The target is small ribosomal subunit protein bS18.

Target sequence: MEIKKTAKKACRFCEEKKDPSYKNYEELRQFMTERGKIIGRRQTGVCAKHQRMLSREIKRARQLALLPYLVA

Starting antibody Fv, numbered sequentially along each chain: VH: QVQLVQSGAEVKKPGASVKVSCKAFGYTFTNSHIHWVRQAPGQGLEWVGWILIIVDLTNYAQKFQGRVTMTRDTSISTAYMELSRLRSDDTAVYYCARNDLATGSRVILDYWGQGTMVTVSS VL: DIQMTQSPSSVSASVGDRVTIACRASQSIYNYLNWYQQRPGKAPQLLIYAASTLQSGVPSRFSGSGSGTDFTLTINSLQPEDFATYYCQQGFSQTVTFGGGTKLEIK

A model of the two together, with the target as the first chain:
């Protein structure tokens, strides 16, 4: 039985050996849609560990007025 | 009720440094960014940078990278801007201004200090 | 950086006139555009935020309009205290920029 697999995107944070941080809010912005929604890991290739950290740090950046909430 | 009060005028020689203070009244100082904006005589407004008061995070205009340092002392609700290696074209009025965190990621400068004249002359 | 272009650089007008001032951004800033009034020898004061919302205490003769890249400040029935310099400012980026200013002078 052959299992077909799609091409795997590498997690940027794993490859660069760094973690998401609200202090690098400009980098975090790249993982948000134009309307300010957090982009899912399927589209970005971010691993599950770093996706949880990314979501936490984006939410912190929003509370600190560095990144937007969803735009209506 | 919200008020920003700045330190007095300074006269400096080229090559020196200046440190301007901005004391906040009438609101929770840690719920803000403090921006610094300067204005040379007869000229427009030029953004220098901001400091996010609750954490040690700053953002400086590229023109001032390496020459400006913004700090704060939350125990006395005071922000500071230090500009080093002064030259004659740094002569300007320096303003501090508040951006309340409640505005989200929008930068709205709703209250301004009275300004501090810094004169750099040989 | 987002460039803000303001026009005209100066305008002469009489009390009672209607004046419009234009501000253009080099990219869309949605409605994240603020206007400031600076009277001679004074600090700037926030006049309008979010393109069209008047700050508390600002007279209704002031209005703002626009979105995206093109914005307008309008002063209806100009008063003596309105002779000042006006600045637009984009608040979309955390790297702030101002327009070059418009000086409104008495004719």
């Amino acid at each position: 039985m052959e299992i077909k697999k799609t091409a795997k995107k590498a997690c940027r944070f794993c490859e660069e050996k760094k973690d998401p941080s609200y202090k690098n809010y400009e980098e975090l912005r790249q993982f948000m849609t134009e309307r300010g929604k957090i982009i899912g890991r399927r589209q970005t290739g971010v691993c599950a560990k770093h996706q949880r950290m990314l979501s936490r740090e984006i939410k912190r950046a929003r509370q600190l007025a560095l990144l937007p909430y969803l735009v209506a | 009720q919200v008020q920003l009060v700045q330190s007095g005028a300074e006269v400096k020689k080229p090559g020196a440094s200046v440190k301007v203070s901005c004391k906040a009244f009438g609101y929770t100082f840690t719920n803000s960014h403090i921006h610094w904006v300067r204005q040379a005589p007869g000229q427009g407004l030029e953004w220098v940078g901001w400091i996010l008061i609750i954490v040690d995070l700053t953002n400086y205009a590229q023109k001032f990278q390496g020459r400006v340092t913004m700090t704060r002392d939350t125990s006395i609700s005071t922000a500071y801007m230090e500009l080093s290696r002064l030259r004659s074209d740094d002569t300007a009025v320096y303003y501090c201004a508040r951006n309340d965190l409640a505005t989200g990621s929008r930068v709205i400068l709703d209250y301004w200090g009275q300004g501090t004249m810094v004169t750099v002359s040989s | 950086d987002i460039q803000m272009t303001q026009s005209p650089s100066s305008v002469s007008a009489s009390v009672g006139d209607r004046v419009t001032i234009a501000c253009r951004a080099s990219q869309s800033i949605y409605n994240y555009l603020n206007w400031y009034q600076q009277r001679p020898g004074k600090a700037p004061q926030l006049l309008i935020y979010a393109a069209s919302t008047l700050q508390s205490g600002v007279p209704s003769r002031f209005s703002g309009s626009g979105s995206g890249t093109d914005f307008t400040l309008t002063i209806n029935s100009l008063q003596p205290e309105d002779f000042a310099t006006y600045y637009c400012q984009q608040g979309f980026s955390q790297t702030v920029t101002f327009g070059g200013g418009t000086k409104l002078e008495i004719k």

All structures and outcomes described here are computed predictions, and none comes from a measurement.

## Step 1: light-chain Q94P

Light-chain Q94P is evaluated for its effect on binding, and the prediction is unfavorable. Gln94, in CDR-L3, rests against target Tyr25 and hydrogen-bonds to the backbone of target Ala65. The proline variant cannot be placed reliably on the target. Proline donates no hydrogen bond and constrains the loop, either of which could contribute. Gln94 stays.

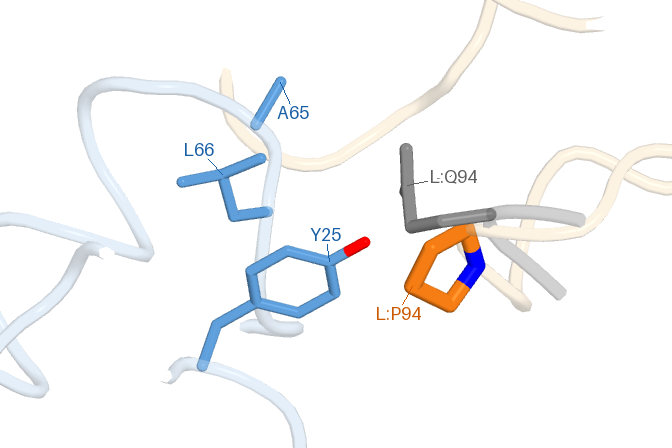
Light-chain Q94P near target Tyr25, Ala65 and Leu66, with the old side chain in gray, the new one in orange and target residues in blue. These views use one predicted model apiece and draw its polar contacts as dashes; the text counts only contacts that most of the models share.

## Step 2: light-chain Y30W

The binder with light-chain Y30W is predicted to be comparable to the working design. Tyr30, in CDR-L1, hydrogen-bonds to target Glu34, whereas tryptophan lies against target Glu34, Arg35 and Val71. Trading the polar contact for broader packing brings no evident advantage, and Tyr30 is kept.

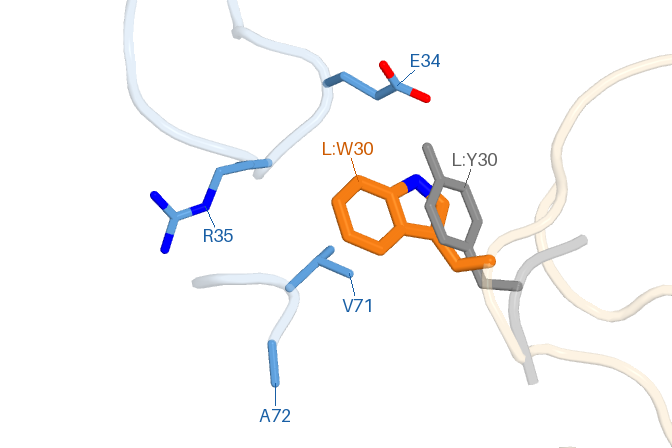
Light-chain Y30W with target Glu34, Arg35, Val71 and Ala72.

## Step 3: heavy-chain L52H

Heavy-chain L52H produces looser predicted binding than the working design. Leu52, in CDR-H2, sits against target Leu64 and Leu66, and with histidine no dependable binding mode emerges. A polar ring is probably a poor partner for these aliphatic side chains, and the replacement is dropped.

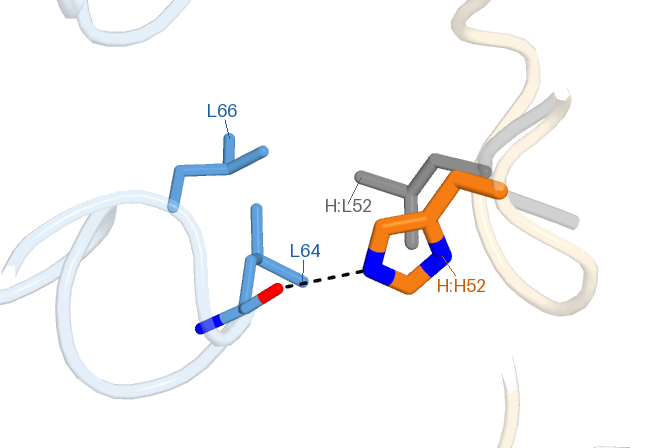
Heavy-chain L52H beside target Leu64 and Leu66.

## Step 4: heavy-chain S105L

With heavy-chain S105L present, the binder's hold on the target is expected to loosen. Ser105, in CDR-H3, fits against target Leu67 and Pro68, while the leucine variant's placement is uncertain. Although these neighbors are nonpolar, the site may favor a small side chain. Ser105 remains.

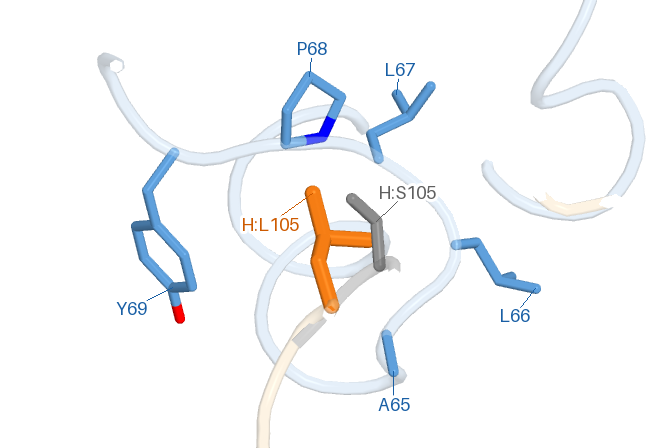
Heavy-chain S105L along the target segment from Ala65 to Tyr69.

## Step 5: heavy-chain L57V

For heavy-chain L57V, the computed effect on binding is unfavorable. Leu57, in CDR-H2, contacts target Lys23, Tyr25 and Leu66. The valine variant gives no well-defined complex, perhaps because its shorter, β-branched side chain cannot span these residues. Leucine is retained.

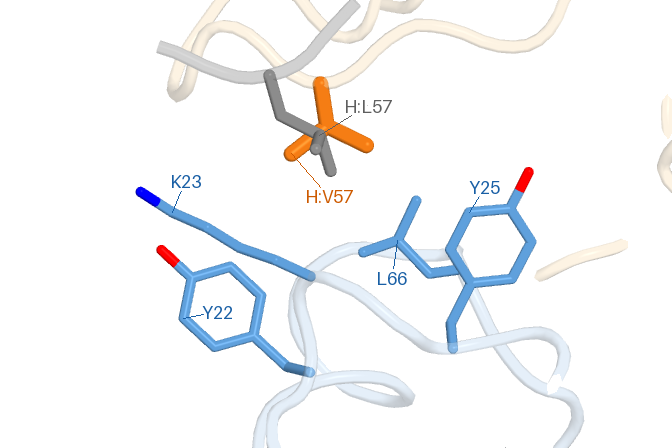
Heavy-chain L57V with target Tyr22, Lys23, Tyr25 and Leu66.

## Step 6: light-chain Y30N

The binder carrying light-chain Y30N is modelled as about equal to the working design. Asparagine gives up the hydrogen bond to target Glu34 and forms no lasting contact in its place. Together with step 2, this suggests that the bond contributes little. The working design is unchanged.

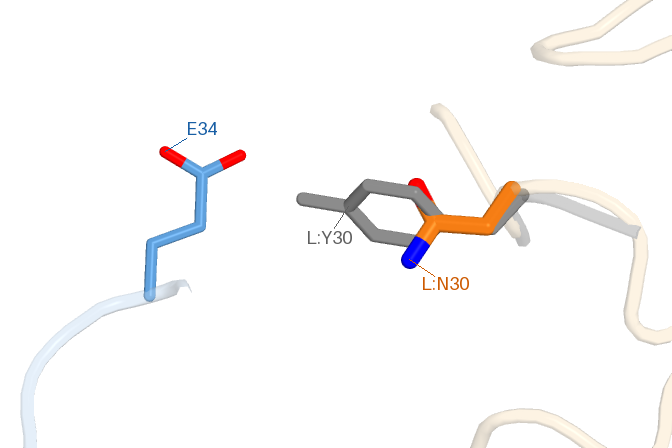
Light-chain Y30N near target Glu34.

## Step 7: heavy-chain N99R

Compared with the working design, heavy-chain N99R produces tighter predicted binding. Asn99, in CDR-H3, has no consistent contact with the target, but arginine packs against target Ala65 and hydrogen-bonds to its backbone. Its length probably brings a donor within reach of a carbonyl just beyond a target helix.

Nearby contacts also shift. Heavy-chain His33 exchanges packing against target Ala65 for a hydrogen bond to the backbone of target Leu64. Light-chain Gln94 loses its bond to target Ala65 and meets target Leu66, and light-chain Tyr30 reaches target Ala72. Arg99 enters the working design.

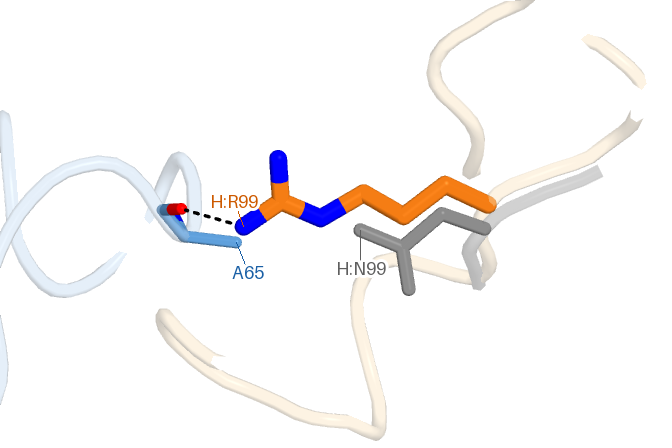
Heavy-chain N99R beside target Ala65.

## Step 8: heavy-chain R99Y

With heavy-chain R99Y, the binder's hold is expected to loosen greatly. The arginine that packs against and bonds to target Ala65 is removed, and no reliable bound arrangement is found. A rigid aromatic ring probably cannot follow arginine's path to the backbone. Arg99 stays.

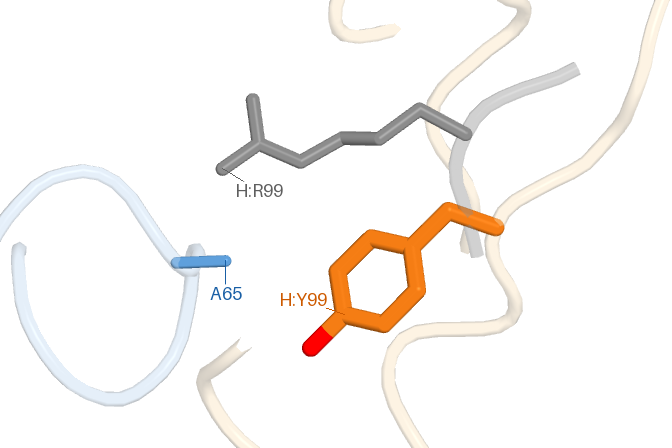
Heavy-chain R99Y beside target Ala65.

## Step 9: light-chain N31F

Light-chain N31F is assessed for binding, and the prediction is unfavorable. Neither asparagine nor phenylalanine at this CDR-L1 position makes a persistent contact with the target, so the contacts do not explain the result. Asn31 is kept.

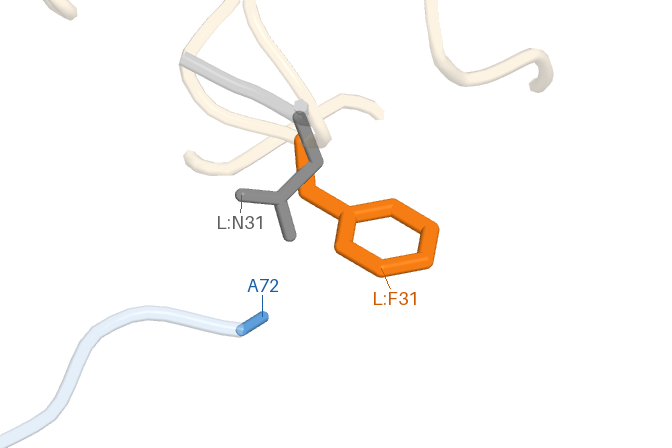
Light-chain N31F near target Ala72.

## Step 10: heavy-chain W50M

The heavy-chain W50M variant is a weaker predicted binder than the working design. Trp50, in CDR-H2, lies against target Tyr25 and Leu66, which methionine only grazes. Light-chain Tyr30 also loses contact with target Ala72. The broad indole seems to cover this patch better than a narrow, flexible chain, and Trp50 is retained.

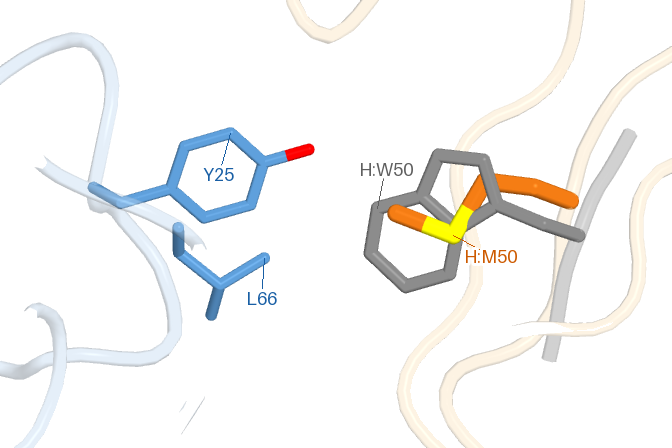
Heavy-chain W50M with target Tyr25 and Leu66.

## Step 11: heavy-chain L101I

Heavy-chain L101I yields tighter computed binding than the working design. In CDR-H3, Leu101 contacts target Leu64, whereas isoleucine contacts target Ala65. Light-chain Tyr30 also gains packing against target Glu34. Size and hydrophobicity hardly change, so the benefit plausibly comes from branching closer to the backbone. Ile101 is carried forward.

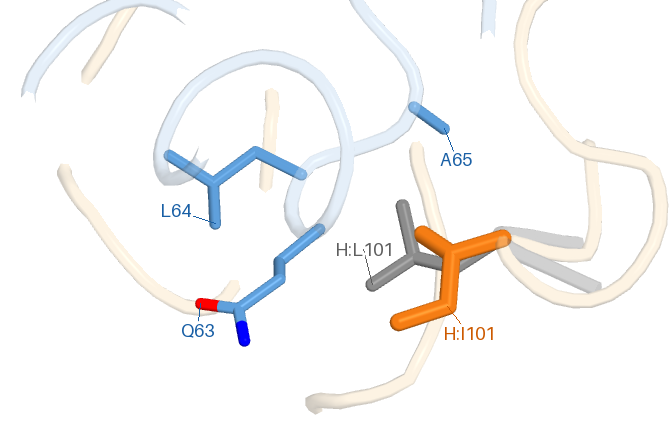
Heavy-chain L101I with target Gln63, Leu64 and Ala65.

## Step 12: heavy-chain S105W

When heavy-chain S105W is present, the hold on the target is predicted to loosen. Tryptophan keeps serine's contacts with target Leu67 and Pro68 and adds target Ala65, so lost packing is not the explanation. As with leucine in step 4, the bulk may be hard to accommodate. Ser105 stays.

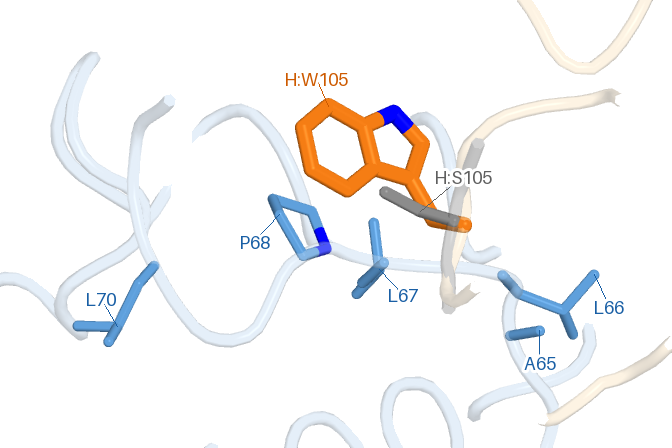
Heavy-chain S105W with target Ala65, Leu66, Leu67, Pro68 and Leu70.

## Step 13: heavy-chain R99S

For heavy-chain R99S, the predicted effect on binding is strongly unfavorable. Serine loses the backbone hydrogen bond to target Ala65 and finds no stable partner. Heavy-chain His33 reverts from bonding with target Leu64 to packing against target Ala65. Light-chain Gln94 regains its bond to target Ala65, and heavy-chain Leu52 picks up target Leu66, but these do not compensate. This partial reversal of step 7 suggests that arginine's reach matters, and Arg99 is kept.

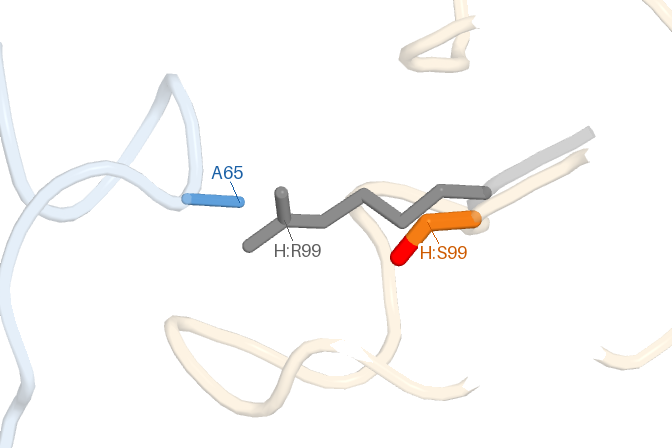
Heavy-chain R99S beside target Ala65.

## Step 14: heavy-chain G104N

The binder with heavy-chain G104N is predicted to be weaker than the working design. Gly104, in CDR-H3, only brushes target Ala65. Asparagine meets target Pro68 and Tyr69 and hydrogen-bonds to the latter's backbone, while heavy-chain Arg99 gains packing against target Ala65. However, light-chain Tyr30 loses target Val71 and Ala72. The new contacts may come at the cost of loop strain or a shifted fit. Glycine remains.

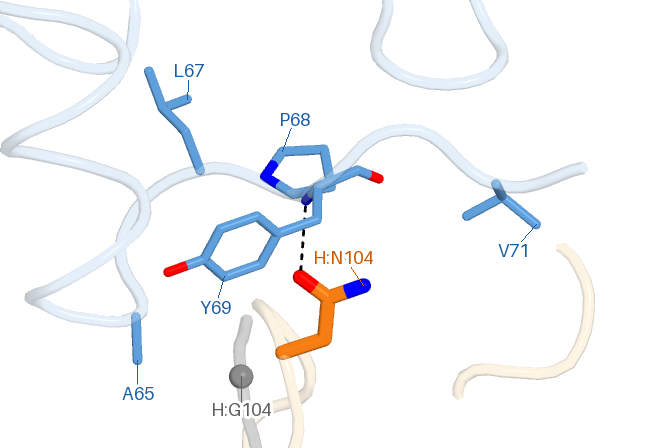
Heavy-chain G104N with target Ala65, Leu67, Pro68, Tyr69 and Val71.

## Step 15: heavy-chain H33F

Relative to the working design, heavy-chain H33F produces tighter modelled binding. His33, in CDR-H1, hydrogen-bonds to the backbone of target Leu64, while phenylalanine instead packs against target Ala65 and Leu66. Heavy-chain Leu52 and Leu57 also gain contact with target Leu66, although heavy-chain Ile101 leaves target Ala65. A fuller nonpolar enclosure of Leu66 appears to outweigh the lost bond. Phe33 joins the working design.

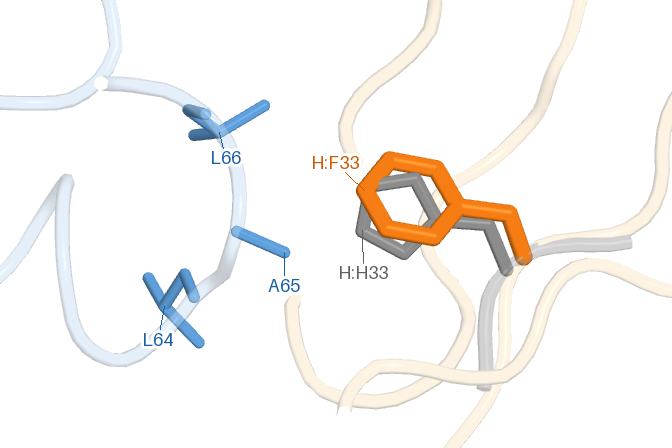
Heavy-chain H33F with target Leu64, Ala65 and Leu66.

## Step 16: heavy-chain G104W

With heavy-chain G104W, the binder's hold is expected to loosen sharply. Glycine lies at the edge of contact with target Ala65, and the tryptophan variant has no trustworthy placement. Taken with step 14, this suggests that the loop needs glycine's small size or backbone freedom. Gly104 is retained.

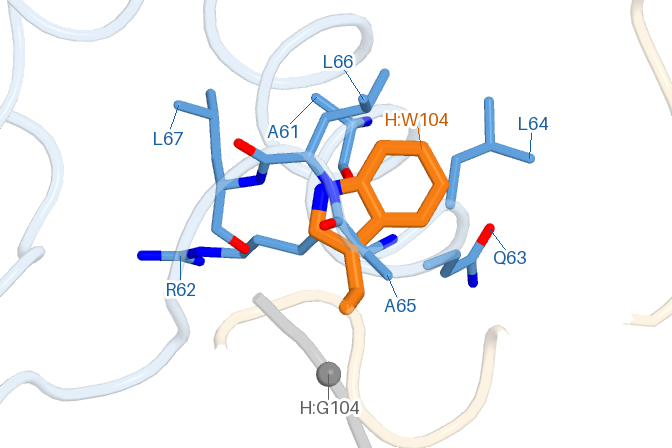
Heavy-chain G104W laid onto the working design's pose, with target Ala61 through Leu67.

## Step 17: light-chain N31F

Light-chain N31F is evaluated again, now alongside heavy-chain Phe33 and Ile101, and the binding prediction is unfavorable. Asn31 skims target Ala72, whereas phenylalanine has no sustained contact. Light-chain Gln94 gains a backbone bond to target Ala65, but heavy-chain Ser105 loses target Pro68 and light-chain Tyr30 loses target Ala72. The penalty may therefore be indirect, and Asn31 stays.

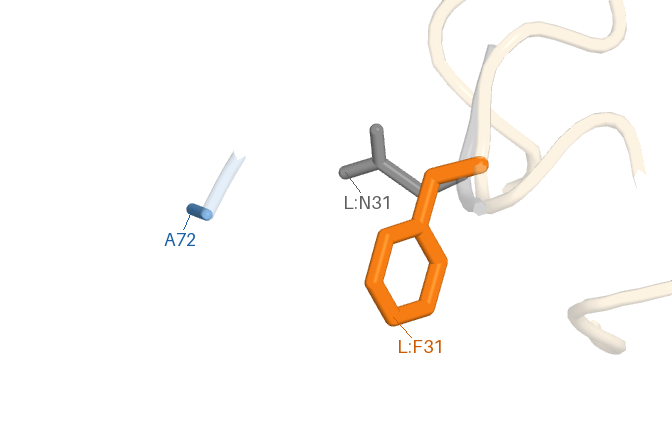
Light-chain N31F with target Ala72.

## Final design

The best design combines heavy-chain H33F/N99R/L101I with the original light chain. It is predicted to bind far better than the starting design, and its interface is modelled with confidence.

Final sequence: VH: QVQLVQSGAEVKKPGASVKVSCKAFGYTFTNSFIHWVRQAPGQGLEWVGWILIIVDLTNYAQKFQGRVTMTRDTSISTAYMELSRLRSDDTAVYYCARRDIATGSRVILDYWGQGTMVTVSS VL: DIQMTQSPSSVSASVGDRVTIACRASQSIYNYLNWYQQRPGKAPQLLIYAASTLQSGVPSRFSGSGSGTDFTLTINSLQPEDFATYYCQQGFSQTVTFGGGTKLEIK

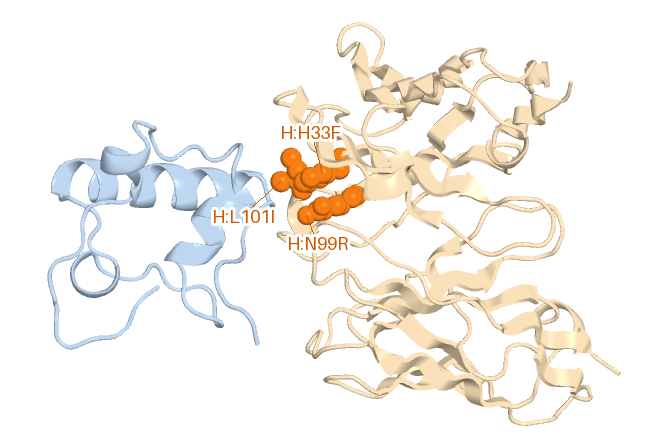
The whole final complex, with the target in pale blue, the binder in pale orange and side chains that differ from the start as orange spheres.

## What the target wants from a binder

The predictions favor a nonpolar surface around target Leu66 and neighboring Tyr25, Leu64 and Ala65. The heavy chain supplies it through aromatic Phe33 and Trp50 and aliphatic Leu52 and Leu57. They also favor a long hydrogen-bond donor, heavy-chain Arg99, directed at the backbone of target Ala65. Elsewhere in CDR-H3, isoleucine is preferred to leucine at 101, although its contact with target Ala65 does not persist, and small Gly104 and Ser105 fare best. Light-chain Gln94 adds packing against target Tyr25, while light-chain position 30 tolerates both tryptophan and asparagine.

The predictions disfavor smaller or more polar side chains in the CDR-H2 patch, tyrosine or serine at heavy-chain 99, proline at light-chain 94 and phenylalanine at light-chain 31. They also disfavor added bulk at heavy-chain 104 and 105, even when it creates new contacts.